The starting design was a 123-residue nanobody that sat across helices and a strand of its target, a plasmid stabilization protein from Actinomycetes.

Target sequence: MPQYKVEIAESAIKQLRRIDKPHLARIRAAIDQLATDPRPNGCKLLKDKPGCWRIRVGDYRIIYTIEDDRLVVTVIKVGSRGDVYDRL

Starting nanobody: EVQLVESGGGVVQPGGSLRLSCAASGFTFDDYNMYWYRQAAGIERELIASILVGIFINYVDSVKGRFTISRDNSENTMYLQMNSLRAEDTGLYYCTASKRGRLYPREGDFDYWGQGTLVTVSS

All structures and binding outcomes here were computed, with no experiment behind them. Numbering is sequential along each chain and follows no antibody scheme.

In the binder's CDR2 loop, V53, I55 and F56 covered a patch formed by target I8, I13, L16, R17, L24, R28 and I31. In CDR3, G101 and L103 made backbone hydrogen bonds with the target strand at I8 and V6. Binder D31, K99 and R100 formed salt bridges with target R17, E10 and E7, respectively. Each variant mutated the baseline, meaning the best binder so far, and was compared with it.

Predicted binding strength for the F56W variant was far higher than for the starting design. Tryptophan kept the phenylalanine's contacts with target I8, L16, R28 and I31 and also reached L24, while binder V53 lost touch with target I13. The larger ring probably covered this mostly nonpolar patch more fully. F56W joined the baseline.

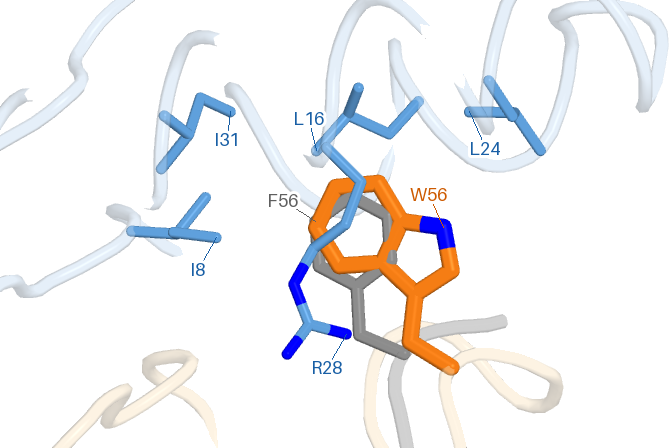
F56W beside target I8, L16, L24, R28 and I31, with the old side chain gray, the new one orange and target residues blue. In every panel, a dashed line is a polar contact in that particular model; only those that persist from model to model count as bonds in the text.

For V53I, the direction of predicted binding was downward. Valine had rested against target L16 and R17, whereas isoleucine touched only I13. Even one extra carbon seemed enough to change how this CDR2 residue sat on the helix.

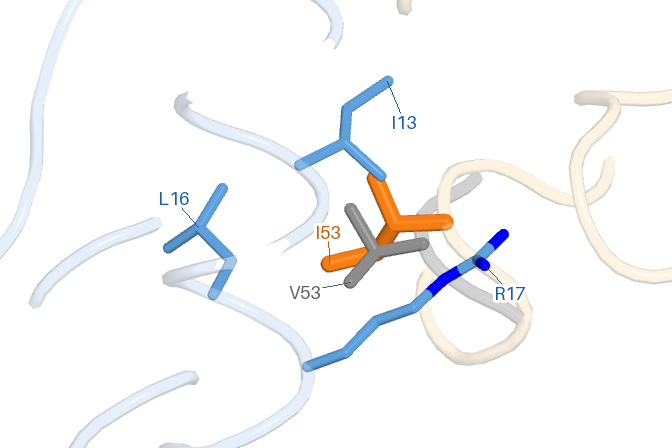
V53I with target I13, L16 and R17.

With D31W, the computed affinity fell. This CDR1 aspartate had only grazed target R17 in the baseline, and tryptophan lay against both K14 and R17. However, binder V53 shifted from target R17 to I13, and binder K99 lost its salt bridge to target E10. The added bulk may have unsettled the nearby packing.

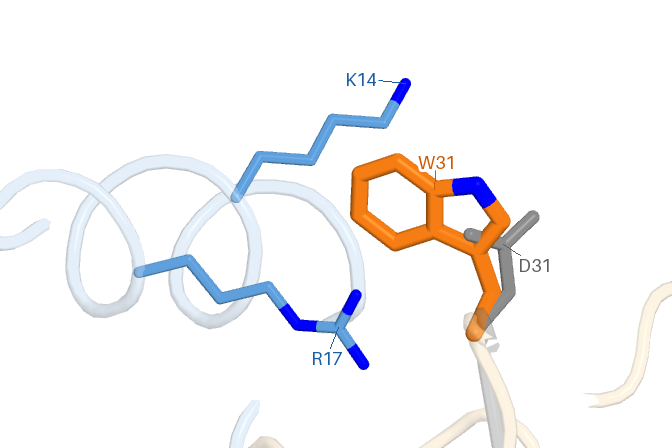
D31W with target K14 and R17.

Consider R100G, which hurt predicted binding. The CDR3 arginine had formed a salt bridge with target E7, while glycine merely brushed I8 and E10. Leaving that acidic strand residue without its partner was the likely cost.

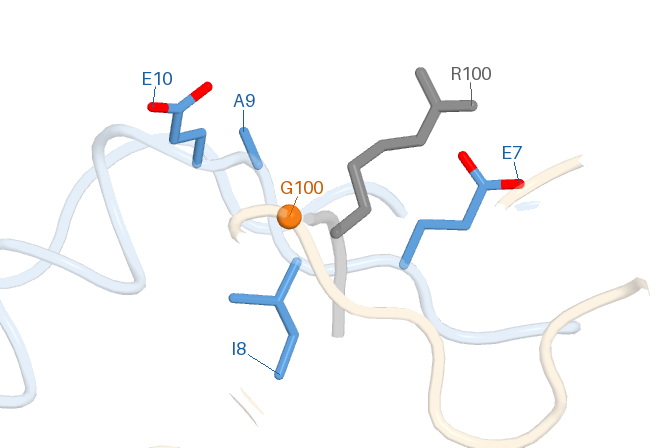
R100G with target E7, I8, A9 and E10.

With D30Q, modelled binding weakened sharply. The backbone of binder D30 had hydrogen-bonded to target R17, but glutamine made no lasting contact. Since glutamine has the same backbone atoms, the effect may have come through CDR1 shape or the loss of negative charge near a basic surface.

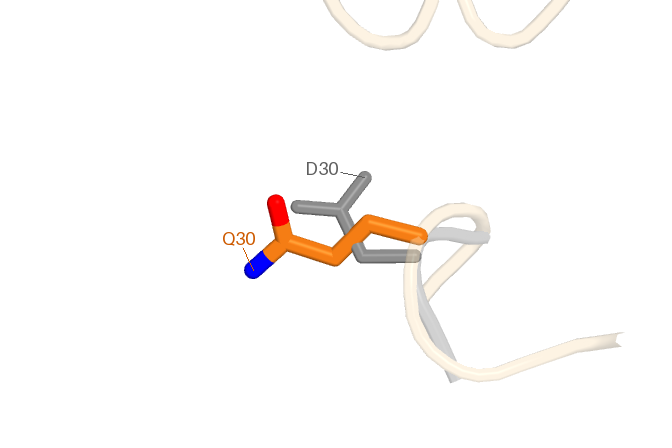
D30Q, with no target residue near enough to draw.

The complex with the binder bearing N33L+D109L was predicted to be much looser than with the baseline. Binder N33 had scarcely reached target I13, while binder D109 had lain against target K5 and formed a salt bridge with it. The variant could not be placed reliably on the target. Losing the charge pair was a plausible cause, but neither mutation was tested alone.

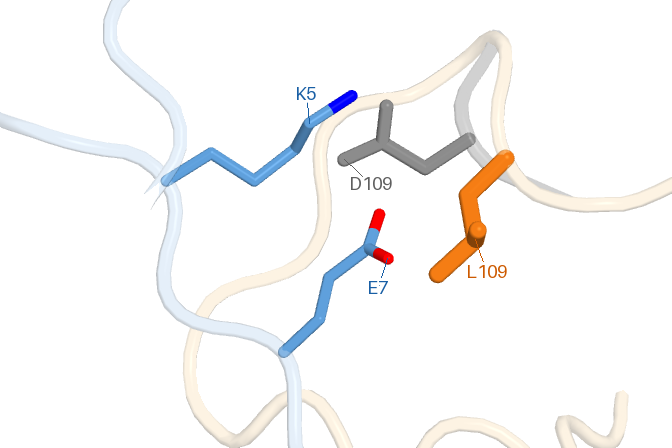
D109L near target K5 and E7, with the variant laid onto the baseline pose.

Predicted binding strength for the N58D variant was higher than for the baseline. A hydrogen bond from CDR2 to target R28 became a salt bridge. Aspartate added a complementary charge with almost no change in size, which apparently outweighed the loss of the bridge between binder K99 and target E10. N58D was carried forward with F56W.

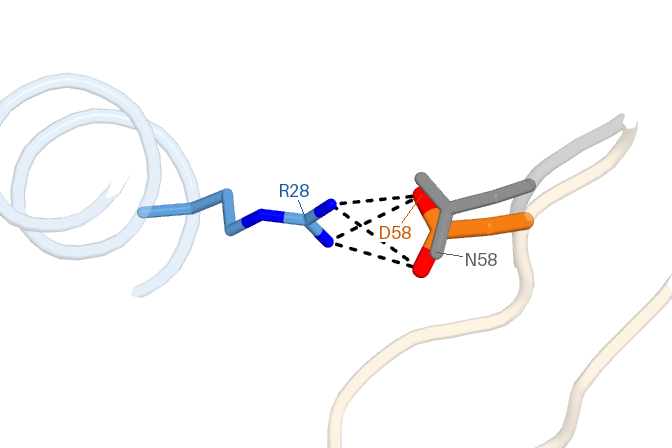
N58D with target R28.

For F110L, predicted binding went steeply downward. Binder F110 had made no stable contact with the target, yet the variant had no dependable binding position. The contacts did not explain this, although the ring may have supported CDR3 from within.

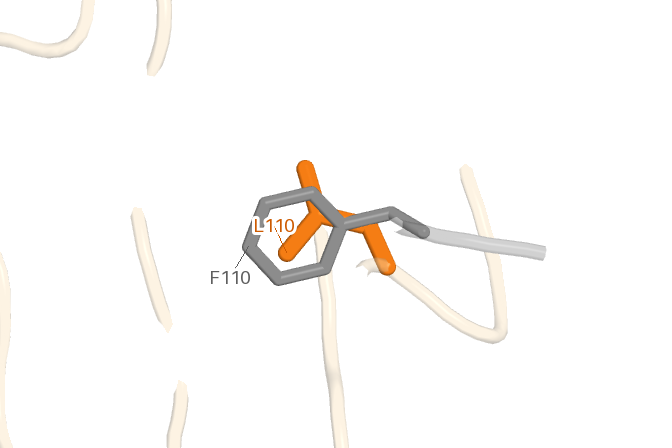
F110L laid onto the baseline pose, with no target residue near enough to draw.

With L103Y+Y104W, the expected affinity fell a long way. Binder Y103 kept the backbone bond to target V6 and added hydrogen bonds to R28 and D32, but gave up the leucine's packing on I8. Binder W104 lost the tyrosine's contacts with target V6, D32 and A35, and binder I55 came away from target I13 and L16. New polar contacts seemingly could not repay the lost packing, though each mutation's share was unknown.

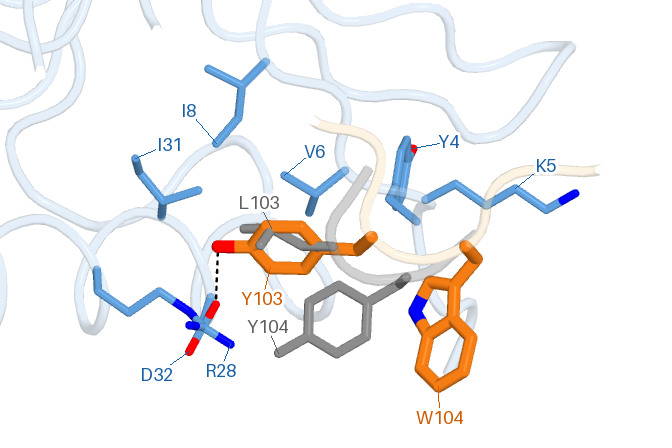
L103Y+Y104W with target residues including V6, I8, R28 and D32.

Now take I55W+L103F, which badly hurt predicted binding. Binder I55 had nestled among target I13, L16, R17 and L24, and binder L103 against target V6, I8 and R28. No trustworthy pose emerged with the aromatic replacements, suggesting that one or both were too bulky for their sites.

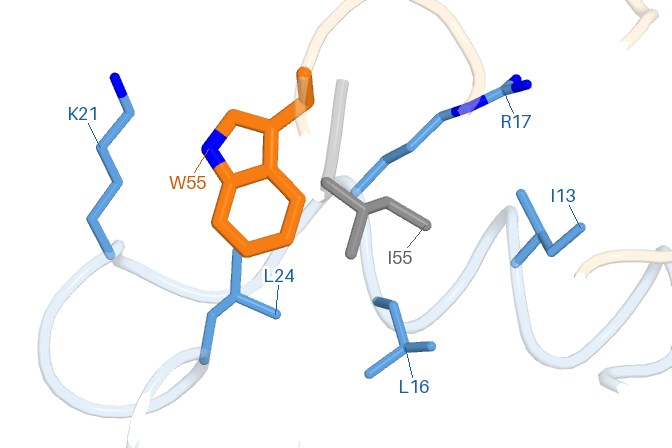
I55W laid onto the baseline pose, near target I13, L16, R17, K21 and L24.

With W56F, computed binding weakened greatly. Tryptophan had been touching target I8, L16 and R28, and restoring phenylalanine left the binder's placement uncertain. This supported a preference for the larger ring, although the contacts did not explain why the starting design had held a pose with phenylalanine.

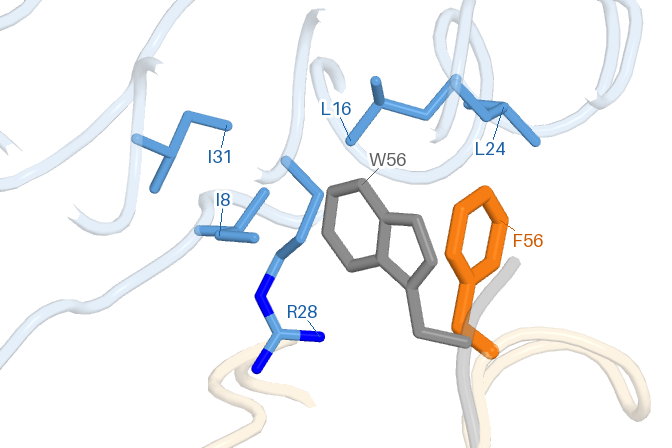
W56F laid onto the baseline pose, near target I8, L16, L24, R28 and I31.

The complex with the binder bearing R106L was expected to be far looser. This CDR3 arginine had leaned on target K5 and hydrogen-bonded to the backbone of R70 and L71. A leucine side chain cannot donate such bonds, which may be why the variant found no settled pose.

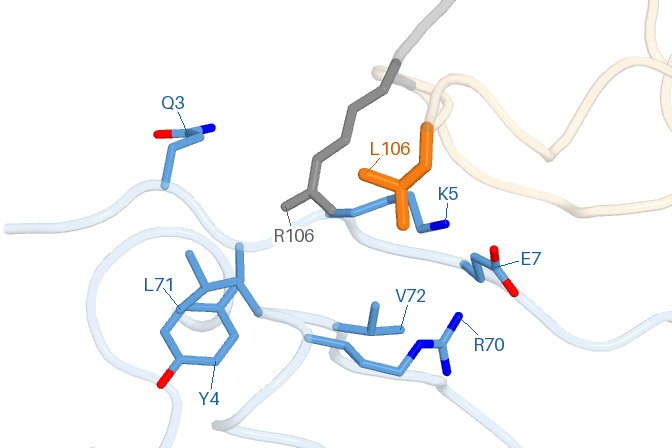
R106L laid onto the baseline pose, near target residues including K5, R70 and L71.

Predicted binding strength for the G101F+Y104N variant was higher than for the baseline. Binder F101 kept the glycine's backbone bond to target I8 and added packing on I8 and I13. Binder N104 traded the tyrosine's contacts for hydrogen bonds to the backbone of target Y4 and V6. Among other shifts, binder W56 gained a bond to the backbone of target L24, while binder R106 left target K5. Extra nonpolar coverage and a longer hold on the strand could each have helped, so neither mutation earned sole credit. Both entered the baseline.

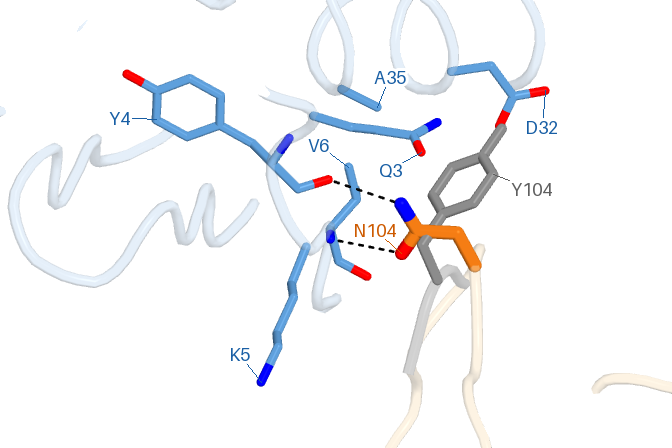
Y104N with target Q3, Y4, K5, V6, D32 and A35.

For V53Y, the predicted change in binding was downward. Valine had touched target R17, whereas tyrosine lay against I8 and I13 and hydrogen-bonded to the I8 backbone. Binder F101 lost its packing on both of those residues, and binder I55 lost target I13. The tyrosine appeared to compete for surface that was already covered.

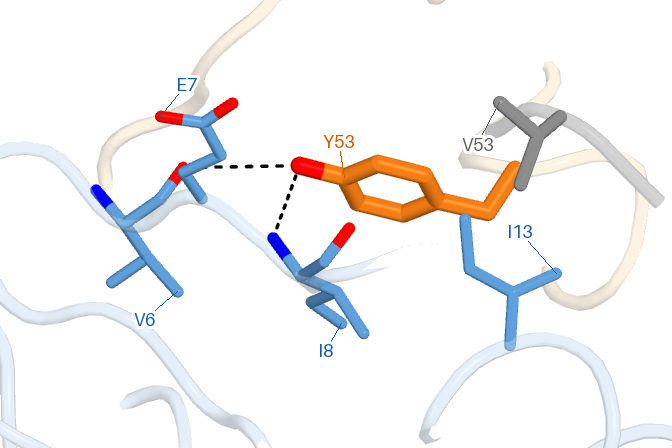
V53Y near target V6, E7, I8 and I13, with the old binder laid onto the new pose.

With L52E+I55Q, the modelled affinity dropped sharply. Binder L52 had only skimmed target R28, but binder I55 had covered target I13, L16, R17 and L24. The variant had no reliable pose. A polar group on that largely hydrophobic patch was a likely problem, though L52E could also have contributed.

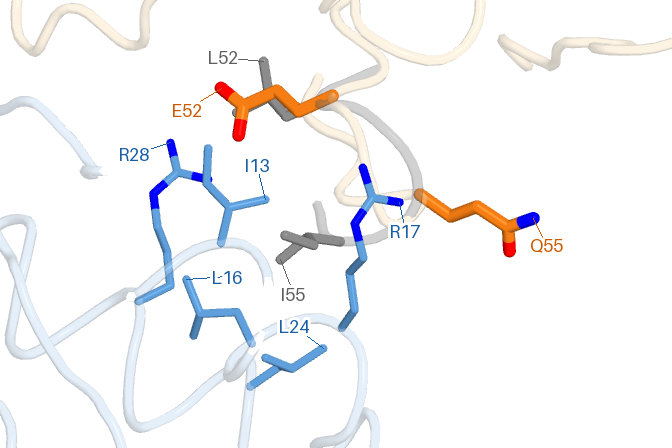
L52E+I55Q laid onto the baseline pose, near target I13, L16, R17, L24 and R28.

Turn to W56D, which severely hurt predicted binding. Aspartate formed a salt bridge with target R28 but lost the tryptophan's packing on L16 and R28 and its bond to the L24 backbone. Binder I55 also left target R17 and L24, and binder D58 came near the like charge of target D32. A charge pair seemed a poor substitute for a large ring here.

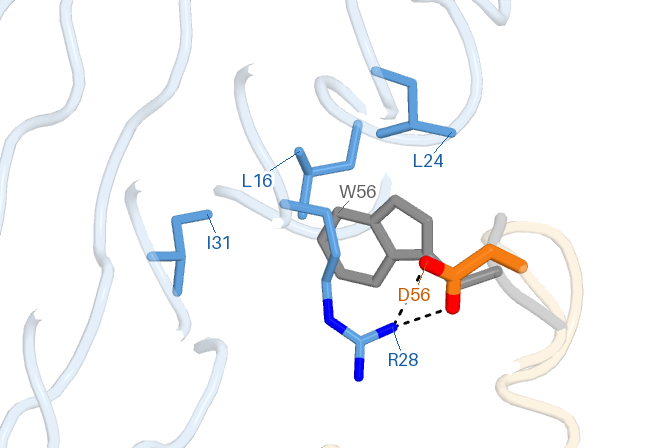
W56D with target L16, L24, R28 and I31.

With I55E, predicted binding weakened greatly. Isoleucine had fitted against target I13, L16, R17 and L24, while the glutamate variant could not be positioned with confidence. Despite the nearby arginine, burying a charge among nonpolar side chains was probably too costly.

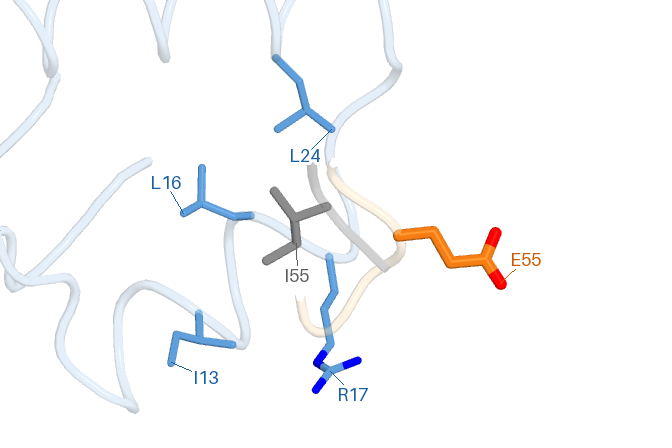
I55E laid onto the baseline pose, near target I13, L16, R17 and L24.

The best design overall was F56W+N58D+G101F+Y104N, with a confidently modelled interface and far better predicted binding than the start.

Final sequence: EVQLVESGGGVVQPGGSLRLSCAASGFTFDDYNMYWYRQAAGIERELIASILVGIWIDYVDSVKGRFTISRDNSENTMYLQMNSLRAEDTGLYYCTASKRFRLNPREGDFDYWGQGTLVTVSS

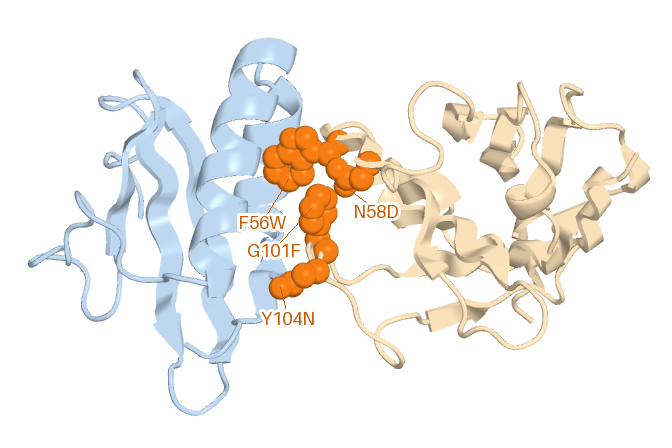
The whole final complex, with the target pale blue, the binder pale orange and side chains that differ from the start as orange spheres.

Against the target's helices, the predictions favored a hydrophobic CDR2: a compact valine at binder position 53, isoleucine at 55 and a large tryptophan at 56, with aspartate at 58 to pair with target R28. Along the target's strand, they favored backbone pairing through binder positions 101 and 103, with leucine at 103 and arginine at 100 facing target E7. Phenylalanine at 101 and asparagine at 104 were favored as a pair.

The predictions also supported keeping binder D30, D31, R106 and F110, although none made a steady contact in the final model. They disfavored acidic residues at binder positions 55 and 56, larger residues at 53, and removal of the charged CDR3 side chains that were tested. Aromatic residues at 103 fared poorly too, but were tried only alongside other mutations. In general, new contacts were a poor bargain when they displaced packing on the patch around target I13 and L16.